# Antibody variants against a Gemella DUF2087 protein

The target, a DUF2087 domain-containing protein from Gemella: MEEIKVKYFKEGKLMTIPKKEKNKISVLQLVLQMLKEKSLEFTEKELNEAIKEIYPDYSLIRRYLVDYKFLERDNYGKMYKIVGEKDE

The starting antibody Fv: VH: QVQLVQSGAEVKKPGSSVKVSCKASGGFGAGDAIHWVRQAPGQGLEWMGIIRPYIGRTYYNQRFKGRVTITADESTSTAYMELSSLRSEDTAVYYCAREKLGGDSIGALDVWGQGTLVTVSS VL: DIVMTQTPLSLSVTPGQPASISCRSSQSLVYSNGKSLLHWYLQKPGQSPQLLIYEASSRASGVPDRFSGSGSGTDFTLKISRVEAEDVGVYYCMQGLHLPYTFGQGTKLEIK

The two are predicted to dock like this:
Amino acid sequence: MEEIKVKYFKEGKLMTIPKKEKNKISVLQLVLQMLKEKSLEFTEKELNEAIKEIYPDYSLIRRYLVDYKFLERDNYGKMYKIVGEKDE
Amino acid sequence: QVQLVQSGAEVKKPGSSVKVSCKASGGFGAGDAIHWVRQAPGQGLEWMGIIRPYIGRTYYNQRFKGRVTITADESTSTAYMELSSLRSEDTAVYYCAREKLGGDSIGALDVWGQGTLVTVSS
Amino acid sequence: DIVMTQTPLSLSVTPGQPASISCRSSQSLVYSNGKSLLHWYLQKPGQSPQLLIYEASSRASGVPDRFSGSGSGTDFTLKISRVEAEDVGVYYCMQGLHLPYTFGQGTKLEIK
Repeated sequence: MEEIKVKYFKEGKLMTIPKKEKNKISVLQLVLQMLKEKSLEFTEKELNEAIKEIYPDYSLIRRYLVDYKFLERDNYGKMYKIVGEKDE
Repeated sequence: QVQLVQSGAEVKKPGSSVKVSCKASGGFGAGDAIHWVRQAPGQGLEWMGIIRPYIGRTYYNQRFKGRVTITADESTSTAYMELSSLRSEDTAVYYCAREKLGGDSIGALDVWGQGTLVTVSS
Repeated sequence: DIVMTQTPLSLSVTPGQPASISCRSSQSLVYSNGKSLLHWYLQKPGQSPQLLIYEASSRASGVPDRFSGSGSGTDFTLKISRVEAEDVGVYYCMQGLHLPYTFGQGTKLEIK
């Protein structure tokens, strides 16, 4: 994670989304960790604002977080929750 | 082509635990998720839980309420499902199955293991 | 949990005739990309389930074109235009939108 942070982040901002899936997933995990420092649940507006502090295209990052099952959107589309627990 | 190869059939006594393995030939992709699904004799399919081996994150069906533990060893490309406090109604064939996250078949279980029969008898 | 309901639970079909299986979900299965995350599996006798149709209407690799899926949202149909002996087994729909993933009860297809 430190290698990914040094390569892809500057001053708490994501500079580019990796092309290679392994690196992309590692970046998304780091973004998830940054989001967890704020909350375990978000409205879409709250989530967009939190991601926007990290990367300008917040809708793309939000979609990736859902597609890779870091987040799950509820049935009404009002809330996003962190999915699962990291198993060490 | 990915294949999932599971451990052999087991006979267990009530109250014991079973641990079933699922090896991915060709390894786990970074975006792969491994699911566990069981089928009691003559019954339908019941989803048990998911692991993402690359990042180690899990989610469990609440019906098993702390009795199921899913792990993975990325170095051996093997996922494991352990079910504790076994009862006779846990007699079933246990399947592992792969979902490729971030792909064109979201939510689909596209590769299945051969199944592992676990018989719980007193 | 999303409840999946299949009808019929059993059907017997003369070879060469069509078959149709219905699946209904208790909630919409539409994902952010506009696709419905409804998947169909076939479990042939003595075998593991195998993916047949994904995202309501897309055929998995190697699946003959006599199999087709349709529907969106909450109502879905699997059709077999001409049933063959190799189509015998139990068909399951499954939603892949929300964890826990849930299956329909299954539809047993037999040849008459």

The site centred on a helix end and the adjoining loop, V66 to F70 of the target, where both antibody chains converged on K69. The heavy chain also reached the helix carrying K22, I25 and S26, while the light chain met E72 and N75. Target residues appear here without a prefix; antibody residues carry H: or L: and are numbered sequentially along each chain. All the structures and binding effects described come from prediction, not measurement.

## L:H98→N

L:H98, in CDR-L3, lay against E72 and N75 and hydrogen-bonded to N75. With asparagine in its place, the predicted interaction lost much of its strength against the starting design. The mutant could not be placed on the target with confidence, so the start remained the incumbent, the best design so far. Hydrogen-bonding ability alone was apparently no substitute for the ring.

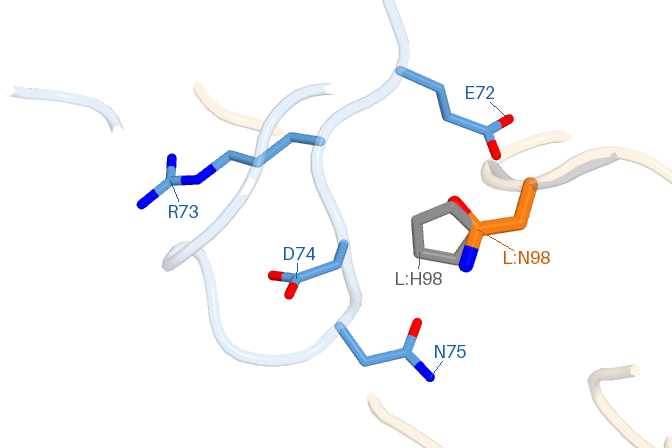
L:H98→N laid onto the earlier pose, with the old side chain gray, the new one orange, and target residues E72, R73, D74 and N75 blue. Here and below, any dashes link polar atoms that lie close in one sampled model; the discussion ignores those that don't recur across predictions.

## L:H98→K

The same histidine, beside E72 and N75, was next changed to lysine. Given this mutation, the antibody was expected to bind far worse. Again no reliable pose emerged. Lysine might in principle have paired with E72, but the two substitutions together suggested that this spot suited the flat, compact imidazole.

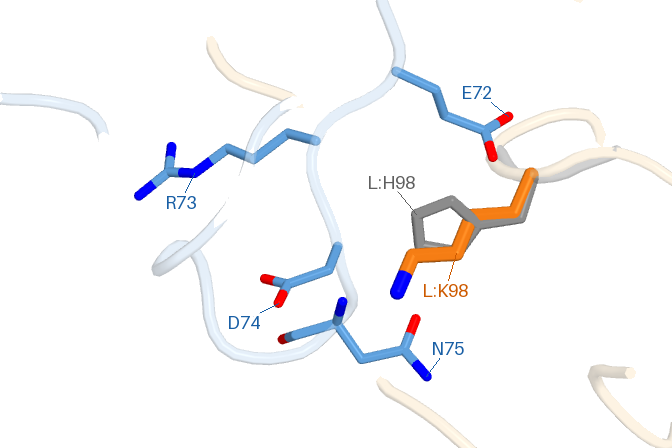
L:H98→K laid onto the earlier pose, near target E72, R73, D74 and N75.

## L:S32→L

L:S32, in CDR-L1, had no persistent contact with the target. Leucine here was predicted to strengthen binding, and the mutant became the incumbent. The new side chain settled against R63, V66 and R73, probably supplying a nonpolar partner for the valine and the aliphatic stems of the arginines. Contacts also shifted elsewhere, including a new salt bridge from H:R57 to E85.

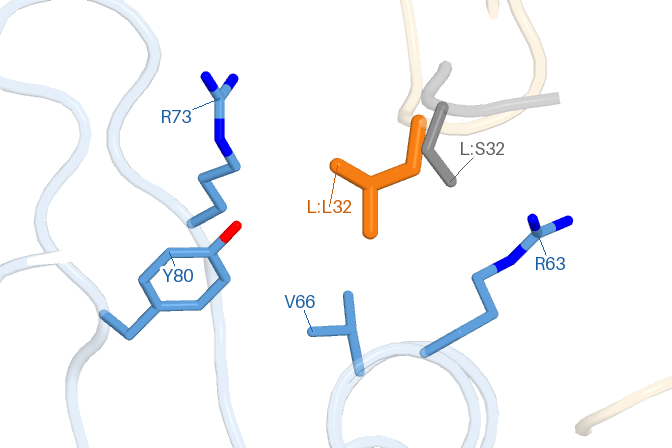
L:S32→L with target R63, V66, R73 and Y80.

## L:N33→D

The neighbouring L:N33 only grazed R63. For the aspartate mutant, modelled binding improved, and the mutation was carried forward alongside L:L32. L:D33 formed a salt bridge with R63. Since aspartate is nearly the same size as asparagine, charge was the likely source of the gain, although L:H98 also regained packing against E72 and N75. The bridge from H:R57 to E85 disappeared.

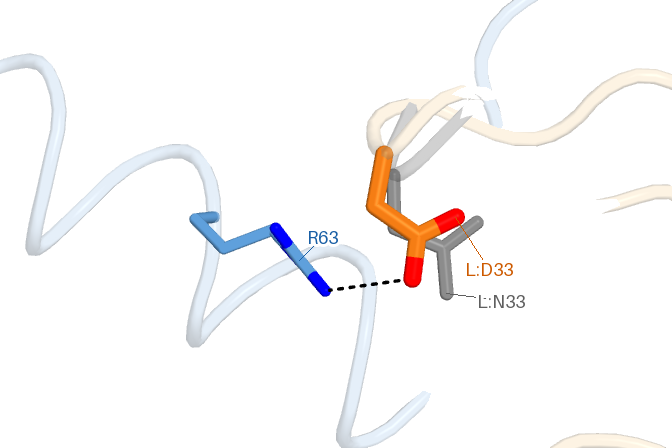
L:N33→D with target R63.

## H:G102→Y

H:G102, in CDR-H3, lay just within reach of D67 and Y68. With tyrosine there, the computed interaction lost strength against the incumbent. The ring merely brushed E21 and Y68, so it seemed to offer little packing in exchange for the backbone freedom of glycine.

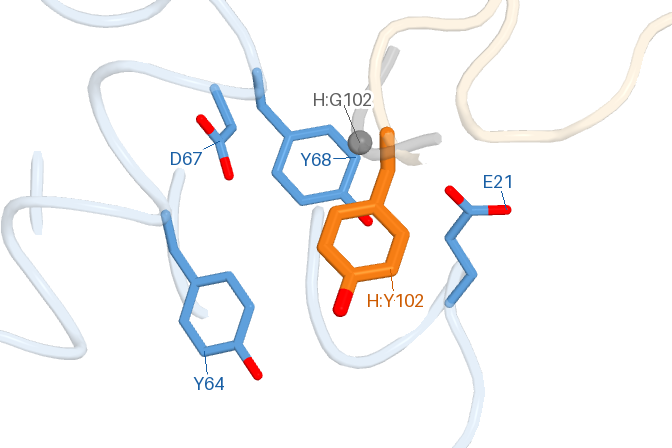
H:G102→Y with target E21, Y64, D67 and Y68.

## H:Y54→G

H:Y54, in CDR-H2, rested on K22 and I25 and hydrogen-bonded to S26 and the K22 backbone. Given glycine instead, the antibody was expected to bind far worse. There was no dependable model of the complex, but removing the whole side chain presumably cost the loop much of its hold on this helix.

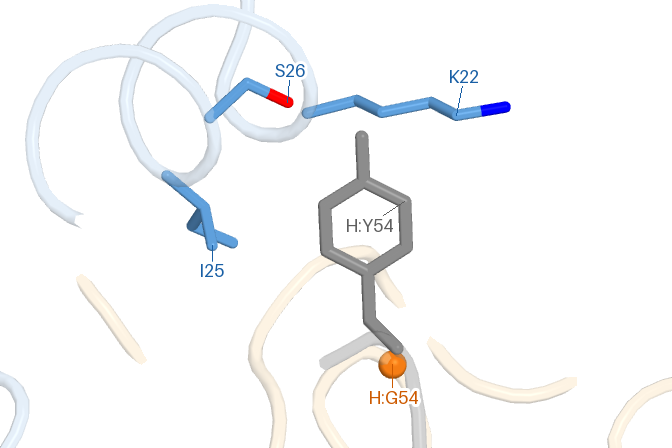
H:Y54→G with target K22, I25 and S26.

## H:L101→N

H:L101, in CDR-H3, sat against Y68 and K69 in the middle of the site. Asparagine was predicted to weaken binding greatly, and left the binding pose uncertain. A shorter, polar amide was probably a poor partner for the aromatic ring and lysine methylenes that leucine had covered.

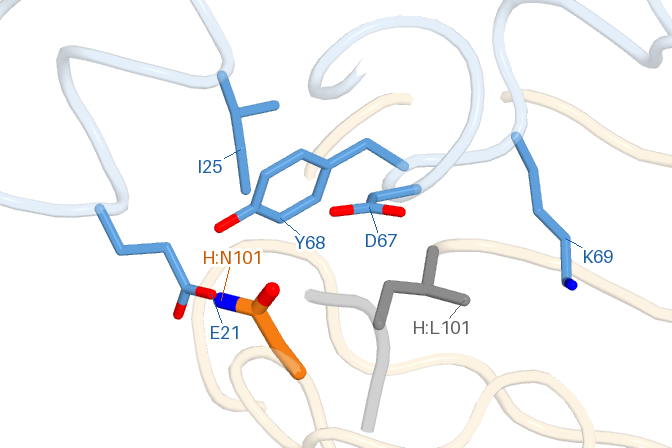
H:L101→N laid onto the earlier pose, near target E21, I25, D67, Y68 and K69.

## H:Y54→Q

This mutation exchanged the tyrosine facing K22, I25 and S26 for a flexible amide. Predicted binding deteriorated sharply. Yet glutamine reproduced the tyrosine's packing partners and hydrogen bonds, so the local contacts did not explain the loss. Some light-chain contacts with N75 fell away, and the ring may have offered a breadth and rigidity that glutamine lacked.

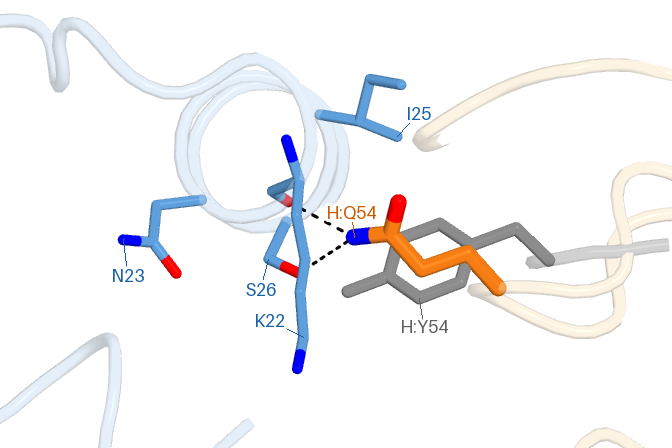
H:Y54→Q with target K22, N23, I25 and S26.

## H:I50→P

H:I50, at the base of CDR-H2, leaned on K69. With proline, the modelled interaction was far weaker than the incumbent's, and no convincing pose was found. Besides changing the surface offered to K69, proline removes a backbone NH and may have distorted the strand supporting the loop.

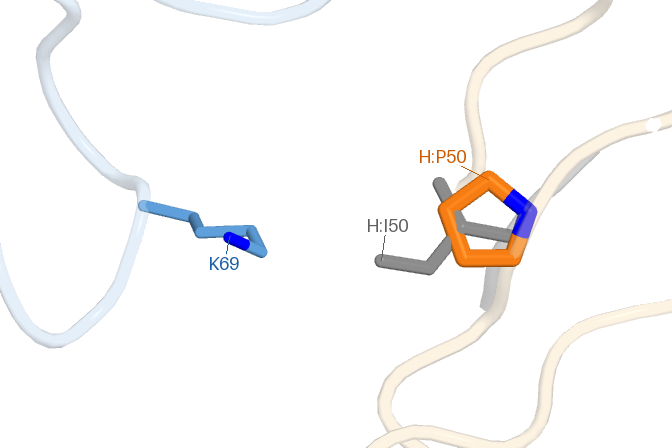
H:I50→P laid onto the earlier pose, beside target K69.

## L:Y31→R

L:Y31, in CDR-L1, covered V66 and hydrogen-bonded to the side chain and backbone of D67. Given arginine here, the antibody was expected to bind far worse. The arginine did form a salt bridge with D67, but it brought positive charge close to R63 and no longer covered V66. L:L32 also came away from R63 and V66. Repulsion and lost packing probably outweighed the new ion pair.

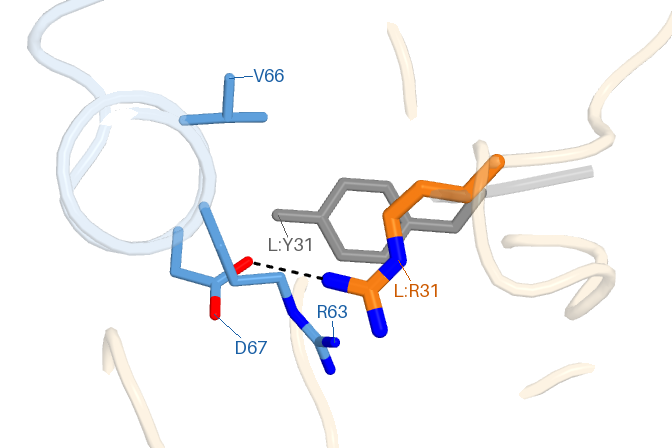
L:Y31→R with target R63, V66 and D67.

## H:R52→Q

In the incumbent, H:R52 of CDR-H2 ran alongside K69 and hydrogen-bonded to its backbone. Glutamine was predicted to strengthen binding, and joined L:L32 and L:D33 in a new incumbent. It bonded to the Y68 backbone, while H:R57 took over the K69 backbone, packed against F70 and no longer sat near the like charge of K36. A smaller, neutral donor may have eased the crowding of positive charge around K69 and made room for H:R57.

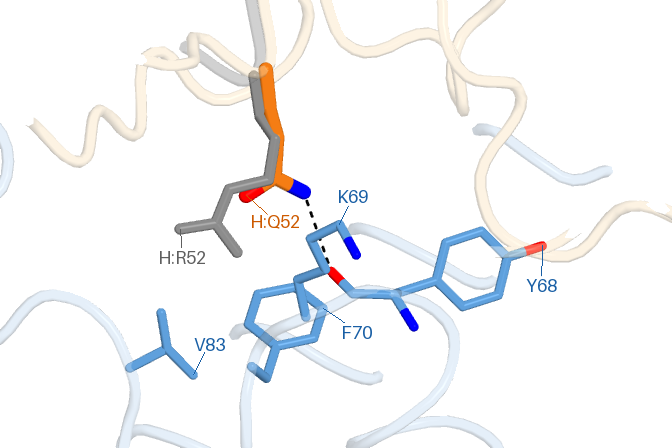
H:R52→Q with target Y68, K69, F70 and V83.

## L:D33→W

Tryptophan next replaced L:D33, the salt-bridge partner of R63. For this mutant, computed binding deteriorated. The indole lay against R63 and D67, but the added surface apparently did not repay the lost ion pair. Aspartate had now outranked both a neutral residue of its own size and a much larger one.

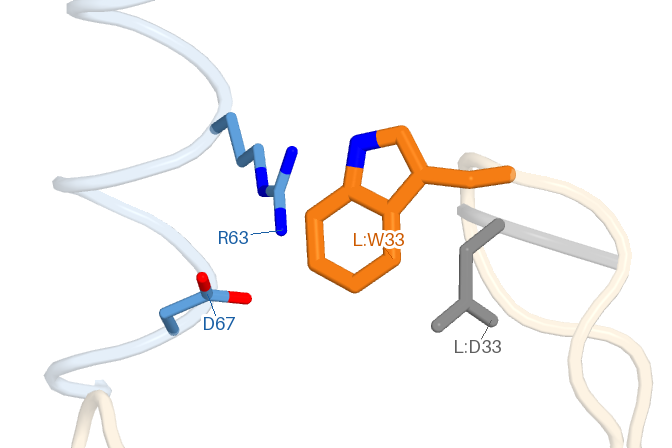
L:D33→W with target R63 and D67.

## H:Y54→F

Phenylalanine removed only the hydroxyl from H:Y54, which contacted K22, I25 and S26. The predicted interaction kept about the strength of the incumbent, which stayed in place. The ring still rested on K22 and I25, although the hydrogen bonds to S26 and the K22 backbone were gone, as were some light-chain contacts with D74 and N75. Set beside glycine and glutamine, this pointed to the aromatic ring as the important feature.

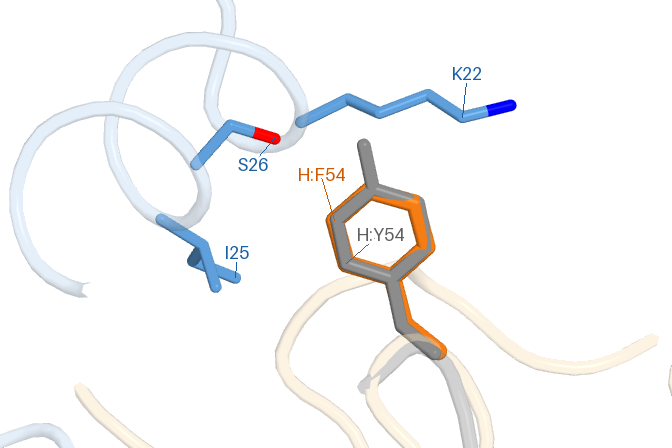
H:Y54→F with target K22, I25 and S26.

## L:L99→M

L:L99, in CDR-L3, hydrogen-bonded to E72 through its own backbone. Given methionine, the antibody was expected to bind much as before, and leucine was retained. The bond survived, as seemed reasonable for a main-chain contact when one hydrophobic side chain replaced a similar one.

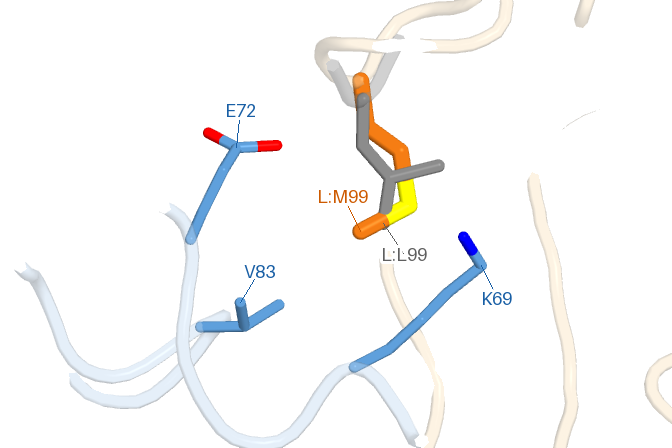
L:L99→M with target K69, E72 and V83.

## H:Q52→D

H:Q52 hydrogen-bonded to the Y68 backbone. Aspartate was predicted to weaken binding severely, and gave no trustworthy pose. An acid near K69 might have looked attractive, but arginine and glutamine had both engaged the target's backbone. Aspartate is shorter and cannot donate a hydrogen bond to a carbonyl, so its charge may have been left poorly satisfied.

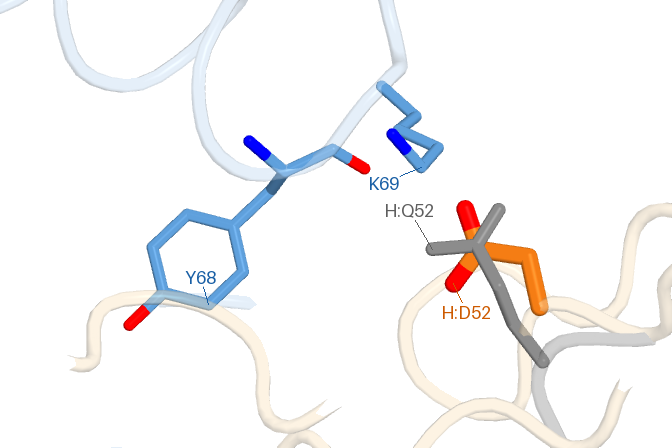
H:Q52→D laid onto the earlier pose, near target Y68 and K69.

## H:T58→R

H:T58, in CDR-H2, made no lasting target contact in the incumbent. For the arginine mutant, predicted binding was essentially unchanged, and the mutation was not kept. Arginine only skimmed G84, E85 and D87, and H:R57 lost its bond to the K69 backbone. The target's acidic tail may have been too mobile to hold a salt bridge.

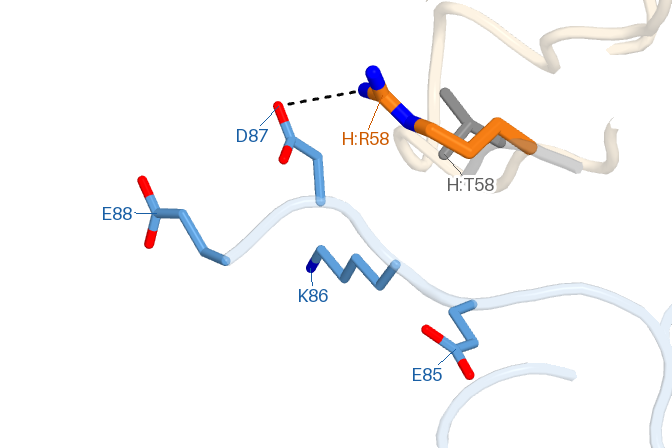
H:T58→R with target E85, K86, D87 and E88.

## H:I106→L

H:I106, in CDR-H3, sat against D67. With leucine, the computed interaction roughly matched the incumbent's, so isoleucine stayed. Leucine made only glancing contact with D67, which suggested that the exact fit here contributed little.

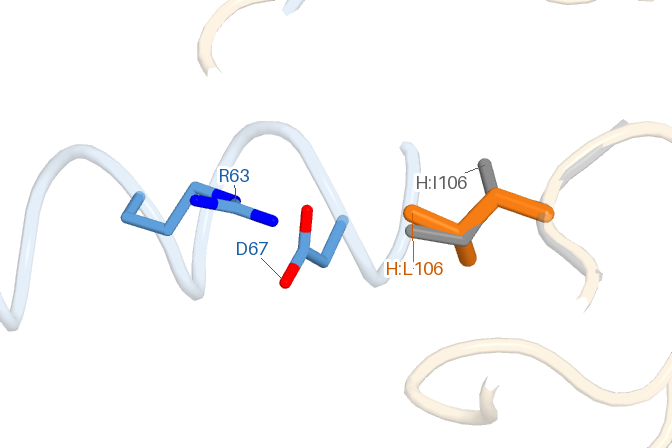
H:I106→L with target R63 and D67.

## L:L32→F

L:L32 occupied the patch formed by R63, V66 and R73. Phenylalanine was predicted to leave binding about the same, and was not adopted. It touched the same residues. The patch seemed to reward a hydrophobic group with more reach than serine, with no further benefit from an aromatic ring.

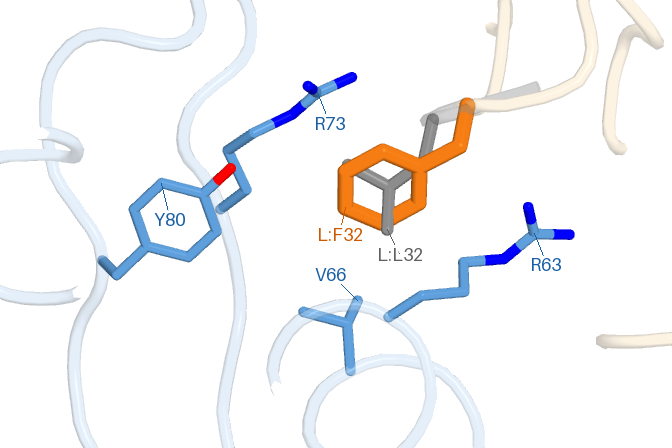
L:L32→F with target R63, V66, R73 and Y80.

## L:S32→L/L:N33→D/H:R52→Q

The best design overall carried L:S32→L/L:N33→D/H:R52→Q. It was predicted to bind far better than the start, and its interface was modelled with confidence.

Its sequence: VH: QVQLVQSGAEVKKPGSSVKVSCKASGGFGAGDAIHWVRQAPGQGLEWMGIIQPYIGRTYYNQRFKGRVTITADESTSTAYMELSSLRSEDTAVYYCAREKLGGDSIGALDVWGQGTLVTVSS VL: DIVMTQTPLSLSVTPGQPASISCRSSQSLVYLDGKSLLHWYLQKPGQSPQLLIYEASSRASGVPDRFSGSGSGTDFTLKISRVEAEDVGVYYCMQGLHLPYTFGQGTKLEIK

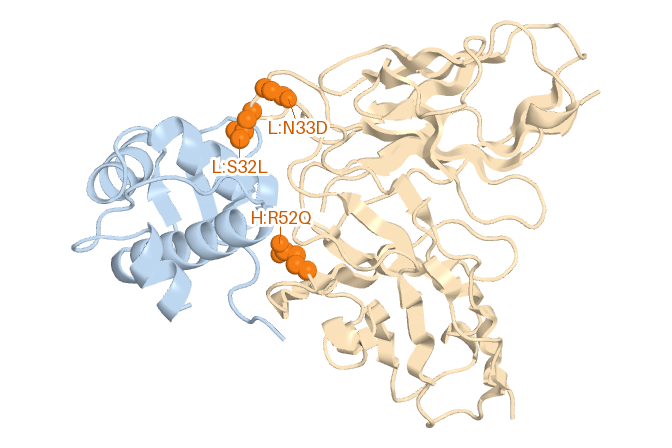
The whole final complex, with the target pale blue, the antibody pale orange and the side chains of L:S32→L/L:N33→D/H:R52→Q as orange spheres.

## What this target wants from a binder

Around Y68 and K69, the predictions favored nonpolar packing from H:I50 and H:L101, with a neutral hydrogen-bond donor, H:Q52, reaching the target backbone. H:E99 and L:Y101 supplied polar partners for K69, though neither was varied. On the flanks, the models preferred an aromatic ring at H:54 against K22 and I25, and histidine at L:98 beside E72 and N75.

Along R63, V66 and D67, they favored tyrosine at L:31, leucine or phenylalanine at L:32, and aspartate at L:33 to pair with R63. Conservative changes at L:99 and H:106, and arginine at H:58, made little predicted difference.

The predictions argued against proline at H:50, aspartate at H:52, a small polar residue at H:101, bulky aromatics at H:102 or L:33, and positive charge at L:31 near R63. They also consistently disfavored trading a well-seated ring for a flexible polar side chain, even one that kept the hydrogen bonds or added a salt bridge.